# A minibinder for a putative pre-16S rRNA nuclease

The target is a putative pre-16S rRNA nuclease from Lactobacillus acidophilus, or possibly one domain of it.

Target sequence: MRLLGLDVGSKTVGVAISDELGITAQKLETIQIDETKYNFGMRPLKKLVRQYDVDGFVLGLPKNMDGTSGNSVARSKAYGKRLEEKFNLPVYYSDERLTTIESRRVLIEDAGMHDRKKRKQVIDQMAAVLILQNYLDLHRKD

Starting binder: PPLSPEEQQRLDEEILGIFIAMFKELRGDRFMRRVLLKVAISLLKDAPFAEYYLREVRKAHASQ

This is the structural model for those sequences.
Amino acid sequence: MRLLGLDVGSKTVGVAISDELGITAQKLETIQIDETKYNFGMRPLKKLVRQYDVDGFVLGLPKNMDGTSGNSVARSKAYGKRLEEKFNLPVYYSDERLTTIESRRVLIEDAGMHDRKKRKQVIDQMAAVLILQNYLDLHRKD
Amino acid sequence: PPLSPEEQQRLDEEILGIFIAMFKELRGDRFMRRVLLKVAISLLKDAPFAEYYLREVRKAHASQ
Repeated sequence: MRLLGLDVGSKTVGVAISDELGITAQKLETIQIDETKYNFGMRPLKKLVRQYDVDGFVLGLPKNMDGTSGNSVARSKAYGKRLEEKFNLPVYYSDERLTTIESRRVLIEDAGMHDRKKRKQVIDQMAAVLILQNYLDLHRKD
Repeated sequence: PPLSPEEQQRLDEEILGIFIAMFKELRGDRFMRRVLLKVAISLLKDAPFAEYYLREVRKAHASQ
């Protein structure tokens, strides 16, 4: 069972992928999106779903995953609905209580890093891997 | 455009610092500490100085 973990932000979607056994998560890429142009990243995702024979998606429900306040949960659920409609594949949600990780993400973004854009892309991939790995570990069959 | 070697090393060191801090914050949460260990390994295993970073990650995970 191969899953994609997605960290949905306002301008990007961080992507992680599971192994075929659904045990480990690895970073894959960051997709650029633009809601004002109705670009939700479906073409890059379609390519990944076909390339890796993806069986489903995992989205996080974290507050401030993209460094903005308040609306991250609604954004993730709306994105999940788009995925279900587009791919007819299951969408799962990782109920992460990432207050410590969320606080550290803010500190990284505020630390005066010179290449904020590249650092943000790596941090978003970190979030996607965490979302997926947490889901895989919580839902392991014993 | 790719990061310079110096920029990449600085970023890897910041990633390492984040995980060390999270291990300290998550004392007593064995489940999340294990998840974080796996994620840290996944992110740092291909770094130019991976051997050092992974040793530090494992040490920080074990120290609690």

All structures and binding outcomes here come from computation, not measurement.

## The first helix and the contact with target A25

R10F+I15E+L26M is predicted to impair binding severely relative to the starting design, the initial reference. Binder I15 lies against target V122, whereas R10 has no steady partner and L26 only grazes target T100. The mutant cannot be placed reliably. A charge beside valine is plausibly costly, but the three effects cannot be separated.

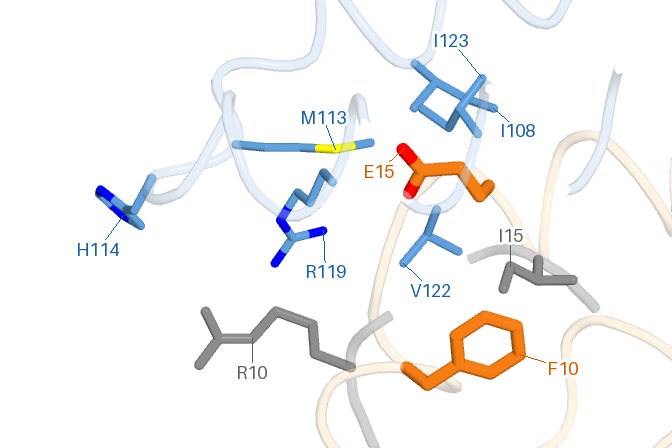
I15E and R10F, overlaid on the reference pose near target M113, R119 and V122, with old side chains gray, new ones orange and target residues blue. Dashes in these pictures mark polar contacts in a single prediction; the description keeps to bonds found in a majority of the models.

S42V is predicted to destabilize the complex greatly. Serine, in the binder's second helix, hydrogen-bonds to the backbone of target A25. Valine is branched and has no hydroxyl, which may explain why no dependable pose emerges.

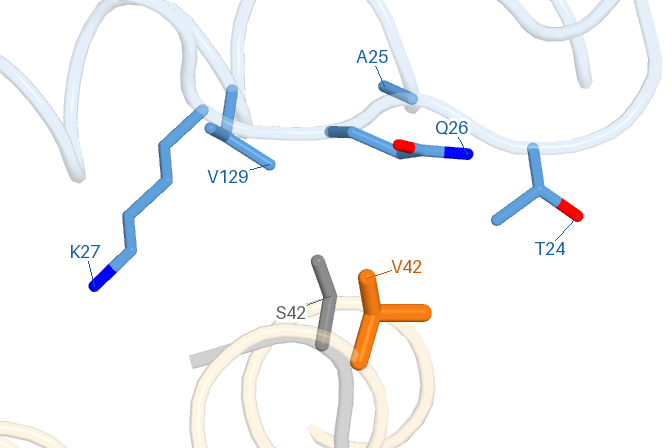
S42V beside target A25, Q26 and K27.

R10W is a far poorer predicted binder, with an uncertain placement. This first-helix arginine holds no steady contact with the target, so the contacts do not explain the loss.

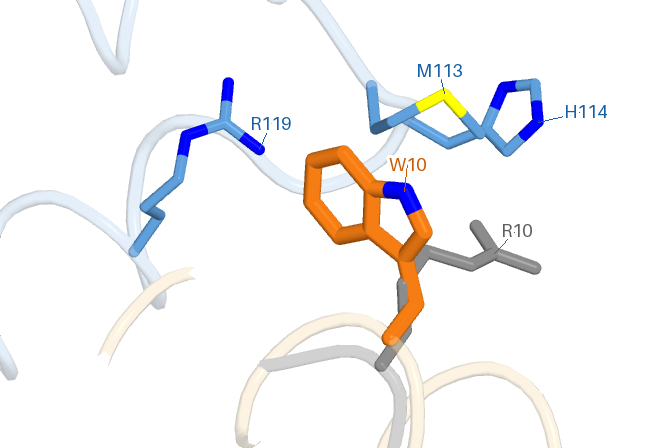
R10W near target M113, H114 and R119.

For E25Q, predicted binding diminishes sharply. The first-helix glutamate forms a salt bridge with target R104, while the mutant has no well-defined pose. Glutamine keeps the shape without the charge, suggesting that the attraction helps in this setting.

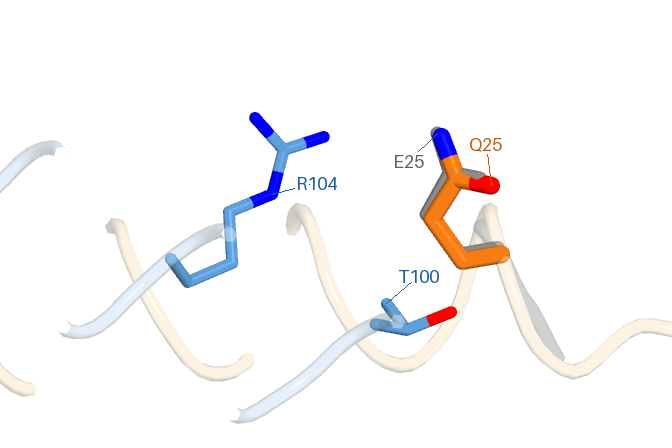
E25Q, overlaid on the reference pose beside target T100 and R104.

## The face of the second helix

V39L is computed to be highly unfavorable. Binder V39 nestles against target V129, L130 and Q133. Leucine is also hydrophobic, but its extra length may hold the helices apart, and the model finds no convincing arrangement.

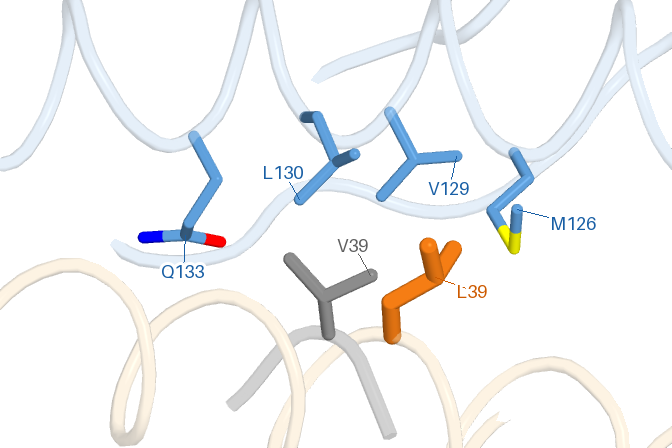
V39L facing target M126, V129, L130 and Q133.

F31V is predicted to impair binding heavily. The binder's ring rests against target D137 and L138, and with valine the pose becomes uncertain. A short, branched side chain probably cannot reach across this patch.

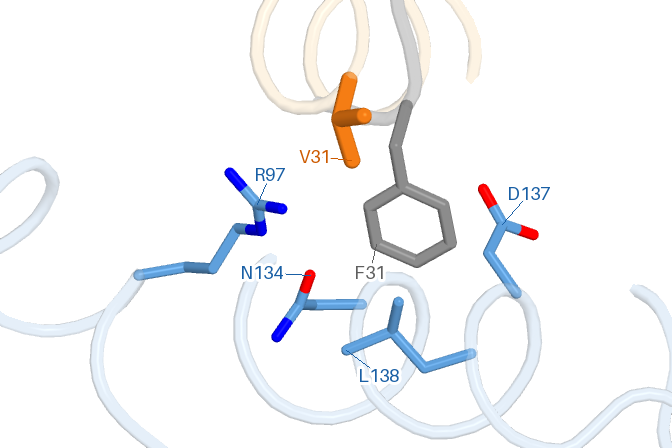
F31V near target N134, D137 and L138.

With F31W+R34I+K38Q, the complex is predicted to be strongly destabilized, and no reliable pose remains. Besides enlarging the ring, the mutant removes two positive charges near target R140, which could ease repulsion. It also gives up binder K38's salt bridge to target D137, a possible cost that is not tested alone.

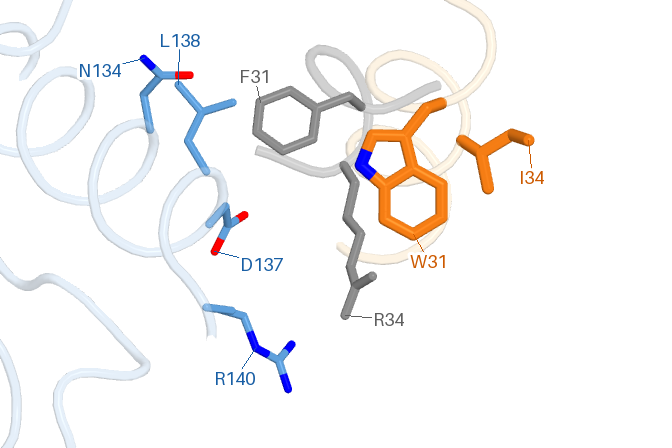
F31W and R34I, overlaid on the reference pose near target D137, L138 and R140.

## The edges of the interface

E14P is predicted to diminish binding drastically. Binder E14 touches target M113 and forms a salt bridge with R119. Proline removes the charge and tends to break helices, and either could account for the unresolved pose.

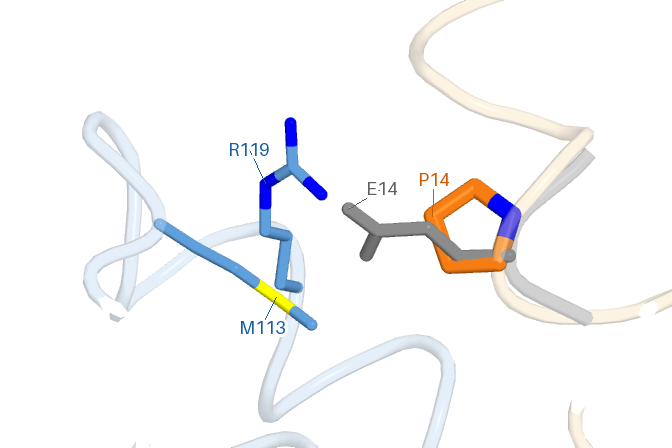
E14P, overlaid on the reference pose beside target M113 and R119.

L3R+F19Y+F31Y is a poorer predicted binder. In the reference, L3 in the opening loop meets target K118, F19 in the first helix meets M126, and F31 meets D137 and L138. The mutant, whose placement is doubtful, makes all three more polar and brings a positive charge toward the lysine. No single substitution can be blamed.

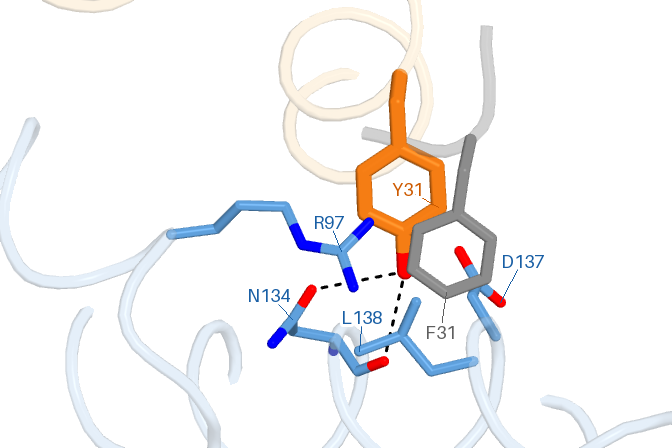
F31Y near target R97, N134, D137 and L138.

M22L+E25Y+F31W leaves predicted binding essentially unchanged. In the first helix, M22 barely reaches target I101 and R104, whereas L22 contacts I108; Y25 lies against R104 in place of the salt bridge. W31 keeps target D137 and L138, adds R97 and hydrogen-bonds to N134. Gains may offset losses, so the R104 salt bridge appears replaceable in this combination. The starting design remains the reference.

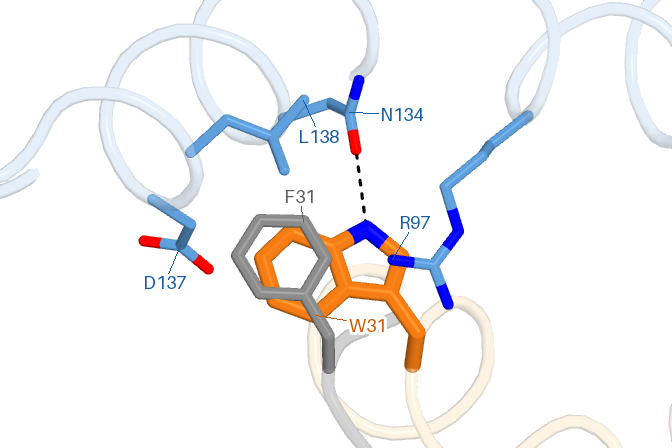
F31W among target R97, N134, D137 and L138.

## The hydrophobic center and its surroundings

V39A is predicted to improve binding and becomes the reference. Of valine's three target partners, alanine keeps only L130, but binder F19 now reaches L130 too, and L43 reaches target K27. Taken with V39L, this suggests a tight spot where a small side chain lets its neighbors settle closer.

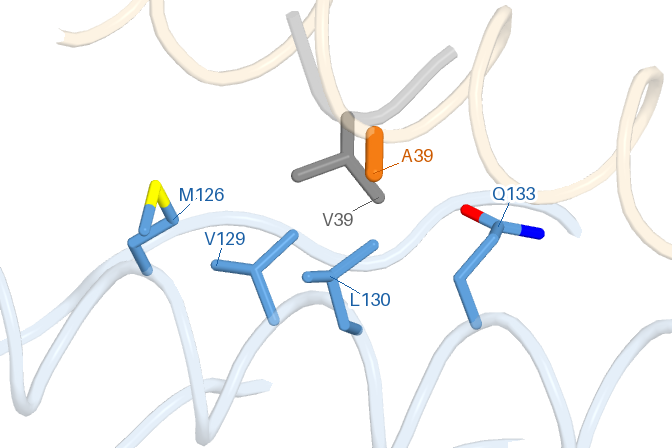
V39A facing target M126, V129, L130 and Q133.

F31H+L36V+L43M is predicted to stabilize the complex, and all three substitutions are carried forward. Histidine retains target L138 and trades the phenyl ring's contacts with R97 and D137 for a hydrogen bond to N134, chemistry that suits a partly polar patch. Binder residue 36 only brushes target L130, before and after. M43 keeps target K27 and M126 but loses V129, while binder M22 takes over from F19 against L130. This mutant alone cannot apportion the gain.

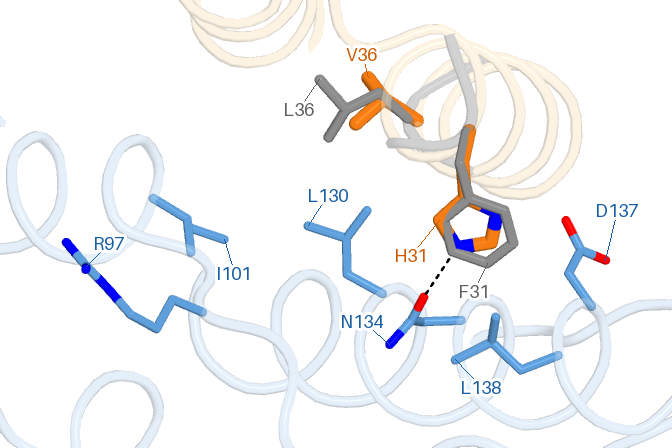
F31H and L36V near target L130, N134 and L138.

M22L, now on its own, is computed to be unfavorable. Methionine spans target T100, I101 and L130, whereas leucine keeps only T100, and a new contact between binder M32 and target L98 does not compensate. The longer, flexible chain seems to matter now that it has several partners, which it lacked when the earlier combination tolerated leucine.

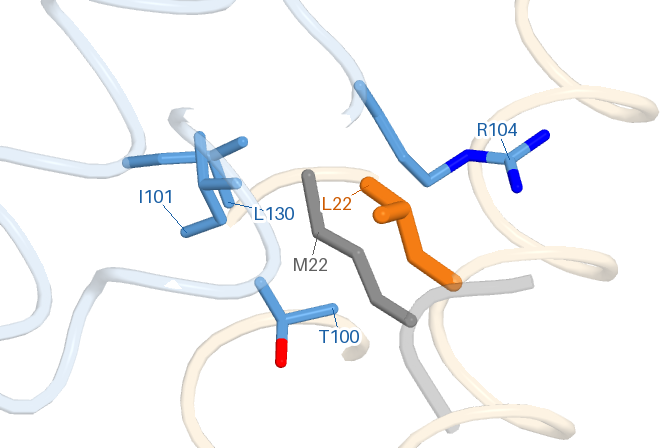
M22L among target T100, I101, R104 and L130.

S42A is predicted to diminish binding. The hydrogen bond to the backbone of target A25 disappears, and alanine scarcely touches that residue. Since both a smaller and a larger nonpolar replacement fare worse, the hydroxyl itself is probably what counts.

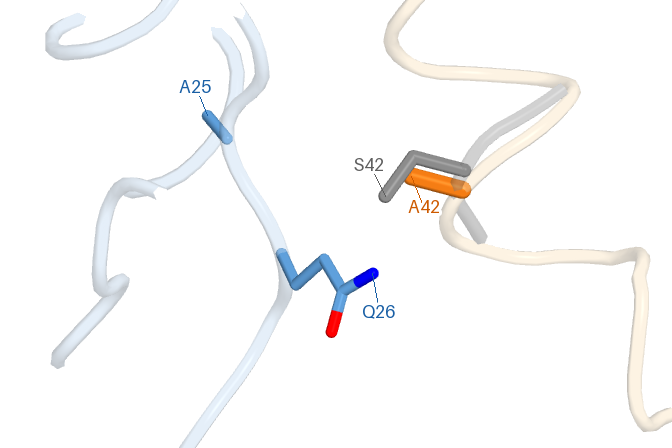
S42A beside target A25 and Q26.

## The outer scaffold and the contacting helices

H61Y is predicted to boost binding and joins the reference. Neither residue at this third-helix position makes steady contact with the target. Elsewhere, binder I18 shifts from target I108 to R104, and E25 gains hydrogen bonds to the backbone and side chain of target T99. The effect seems indirect, and the contacts do not reveal how it arises.

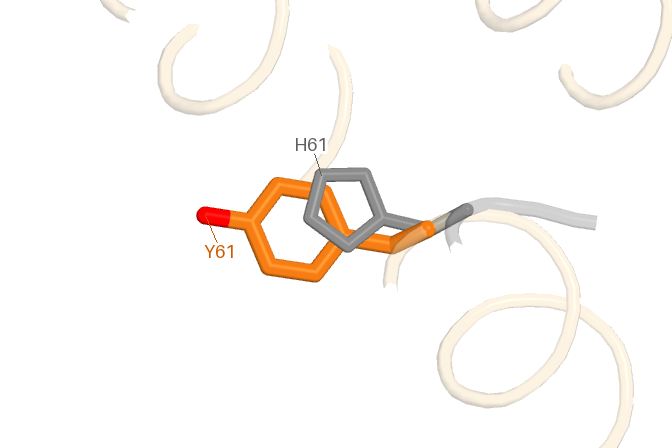
H61Y, with no target residue close enough to be drawn.

F19Q is a much poorer predicted binder. Phenylalanine lies against target M126, which glutamine hardly reaches. Binder M22 loses target T100, and E25 exchanges its T99 hydrogen bonds for the R104 salt bridge. Although binder L11 and I18 gain target V122 and I108, the first helix apparently seats less well without a large hydrophobic group at 19.

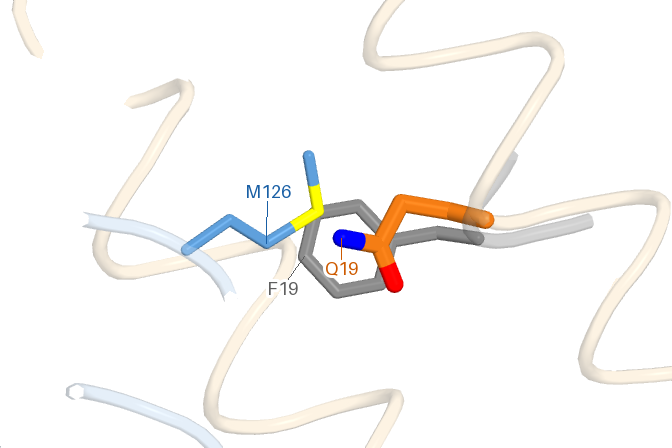
F19Q beside target M126.

E14R is predicted to destabilize the complex. The salt bridge to target R119 goes, and the new arginine lies against target D110 and A111 instead. Binder L11 also loses R119, M22 loses T100, and E25 loses its bond to the T99 backbone. Arginine suits a helix, so this result, together with E14P, points to the value of the negative charge.

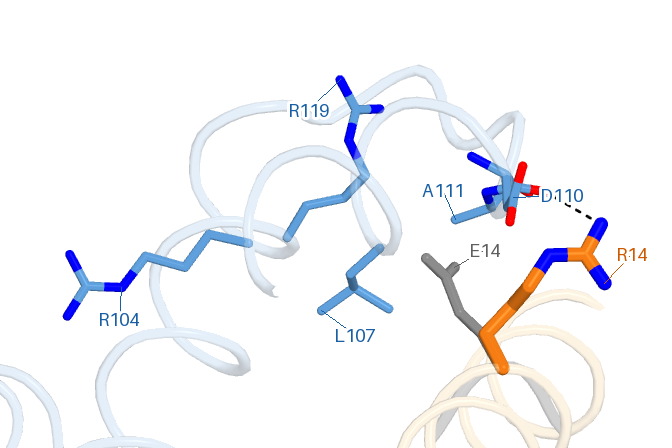
E14R near target D110, A111 and R119.

F49K makes no appreciable difference to predicted binding and is not kept. This binder loop position has no steady target partner with either side chain, and the only contact lost is the packing of binder E25 against target T99.

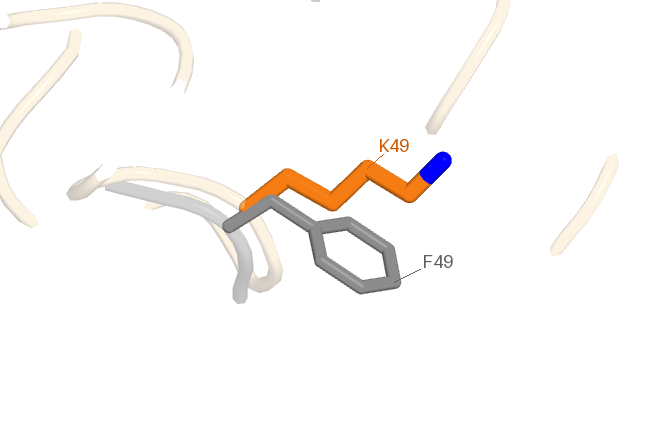
F49K, with no target residue near enough to be drawn.

The reversion M43L is predicted to impair binding. Both side chains touch target K27 and M126, so the local contacts do not explain the difference. Farther away, binder E25 slips from target T99 toward T100, losing a backbone hydrogen bond. The result suggests that methionine contributed to the earlier triple mutant's gain.

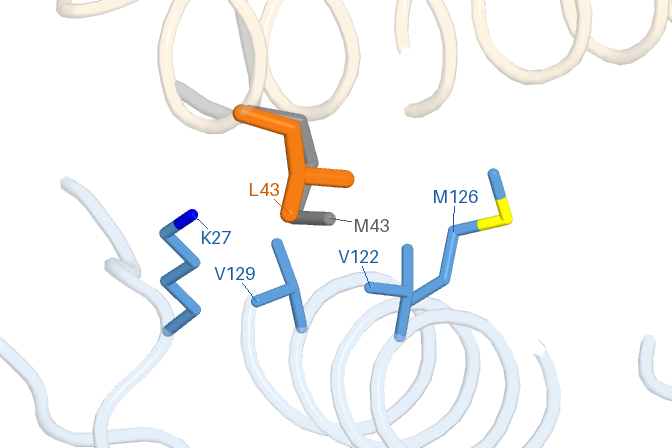
M43L among target K27, V122, M126 and V129.

## The interface as a whole

The best design carries F31H+L36V+V39A+L43M+H61Y. It is a far better predicted binder than the start, with a confidently modelled interface.

Final binder: PPLSPEEQQRLDEEILGIFIAMFKELRGDRHMRRVVLKAAISMLKDAPFAEYYLREVRKAYASQ

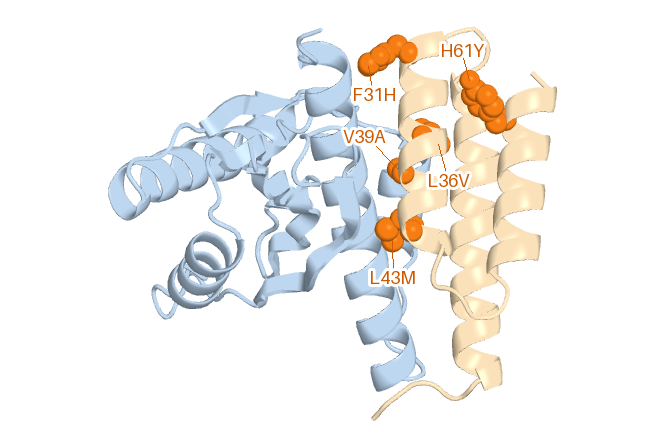
The final complex, with the target pale blue, the binder pale orange and the side chains that differ from the start as orange spheres.

The predictions favor a hydrophobic center over target V122, M126 and L130, formed by binder I15, I18, F19, M22, A39 and M43. Position 19 does best with a large nonpolar ring, 22 and 43 with flexible methionines, and 39 with a small side chain.

Around that center, they favor matched polar partners: binder E14 with target R119, S42 with the A25 backbone, and E25 with T99 and T100. Binder K38 pairs with target D137, and a ring at 31 reaches L138 and can hydrogen-bond to N134, although neither K38 nor H31 is tested alone. Tyrosine at 61 is favored despite lying outside the interface.

The changes to avoid, by these predictions, are added bulk at 39, glutamine at 19 or 25, valine at 31, loss of the hydroxyl at 42, and proline or a positive charge at 14. Aromatic residues at 10 are also disfavored, so a position without steady target contacts is not necessarily free to vary.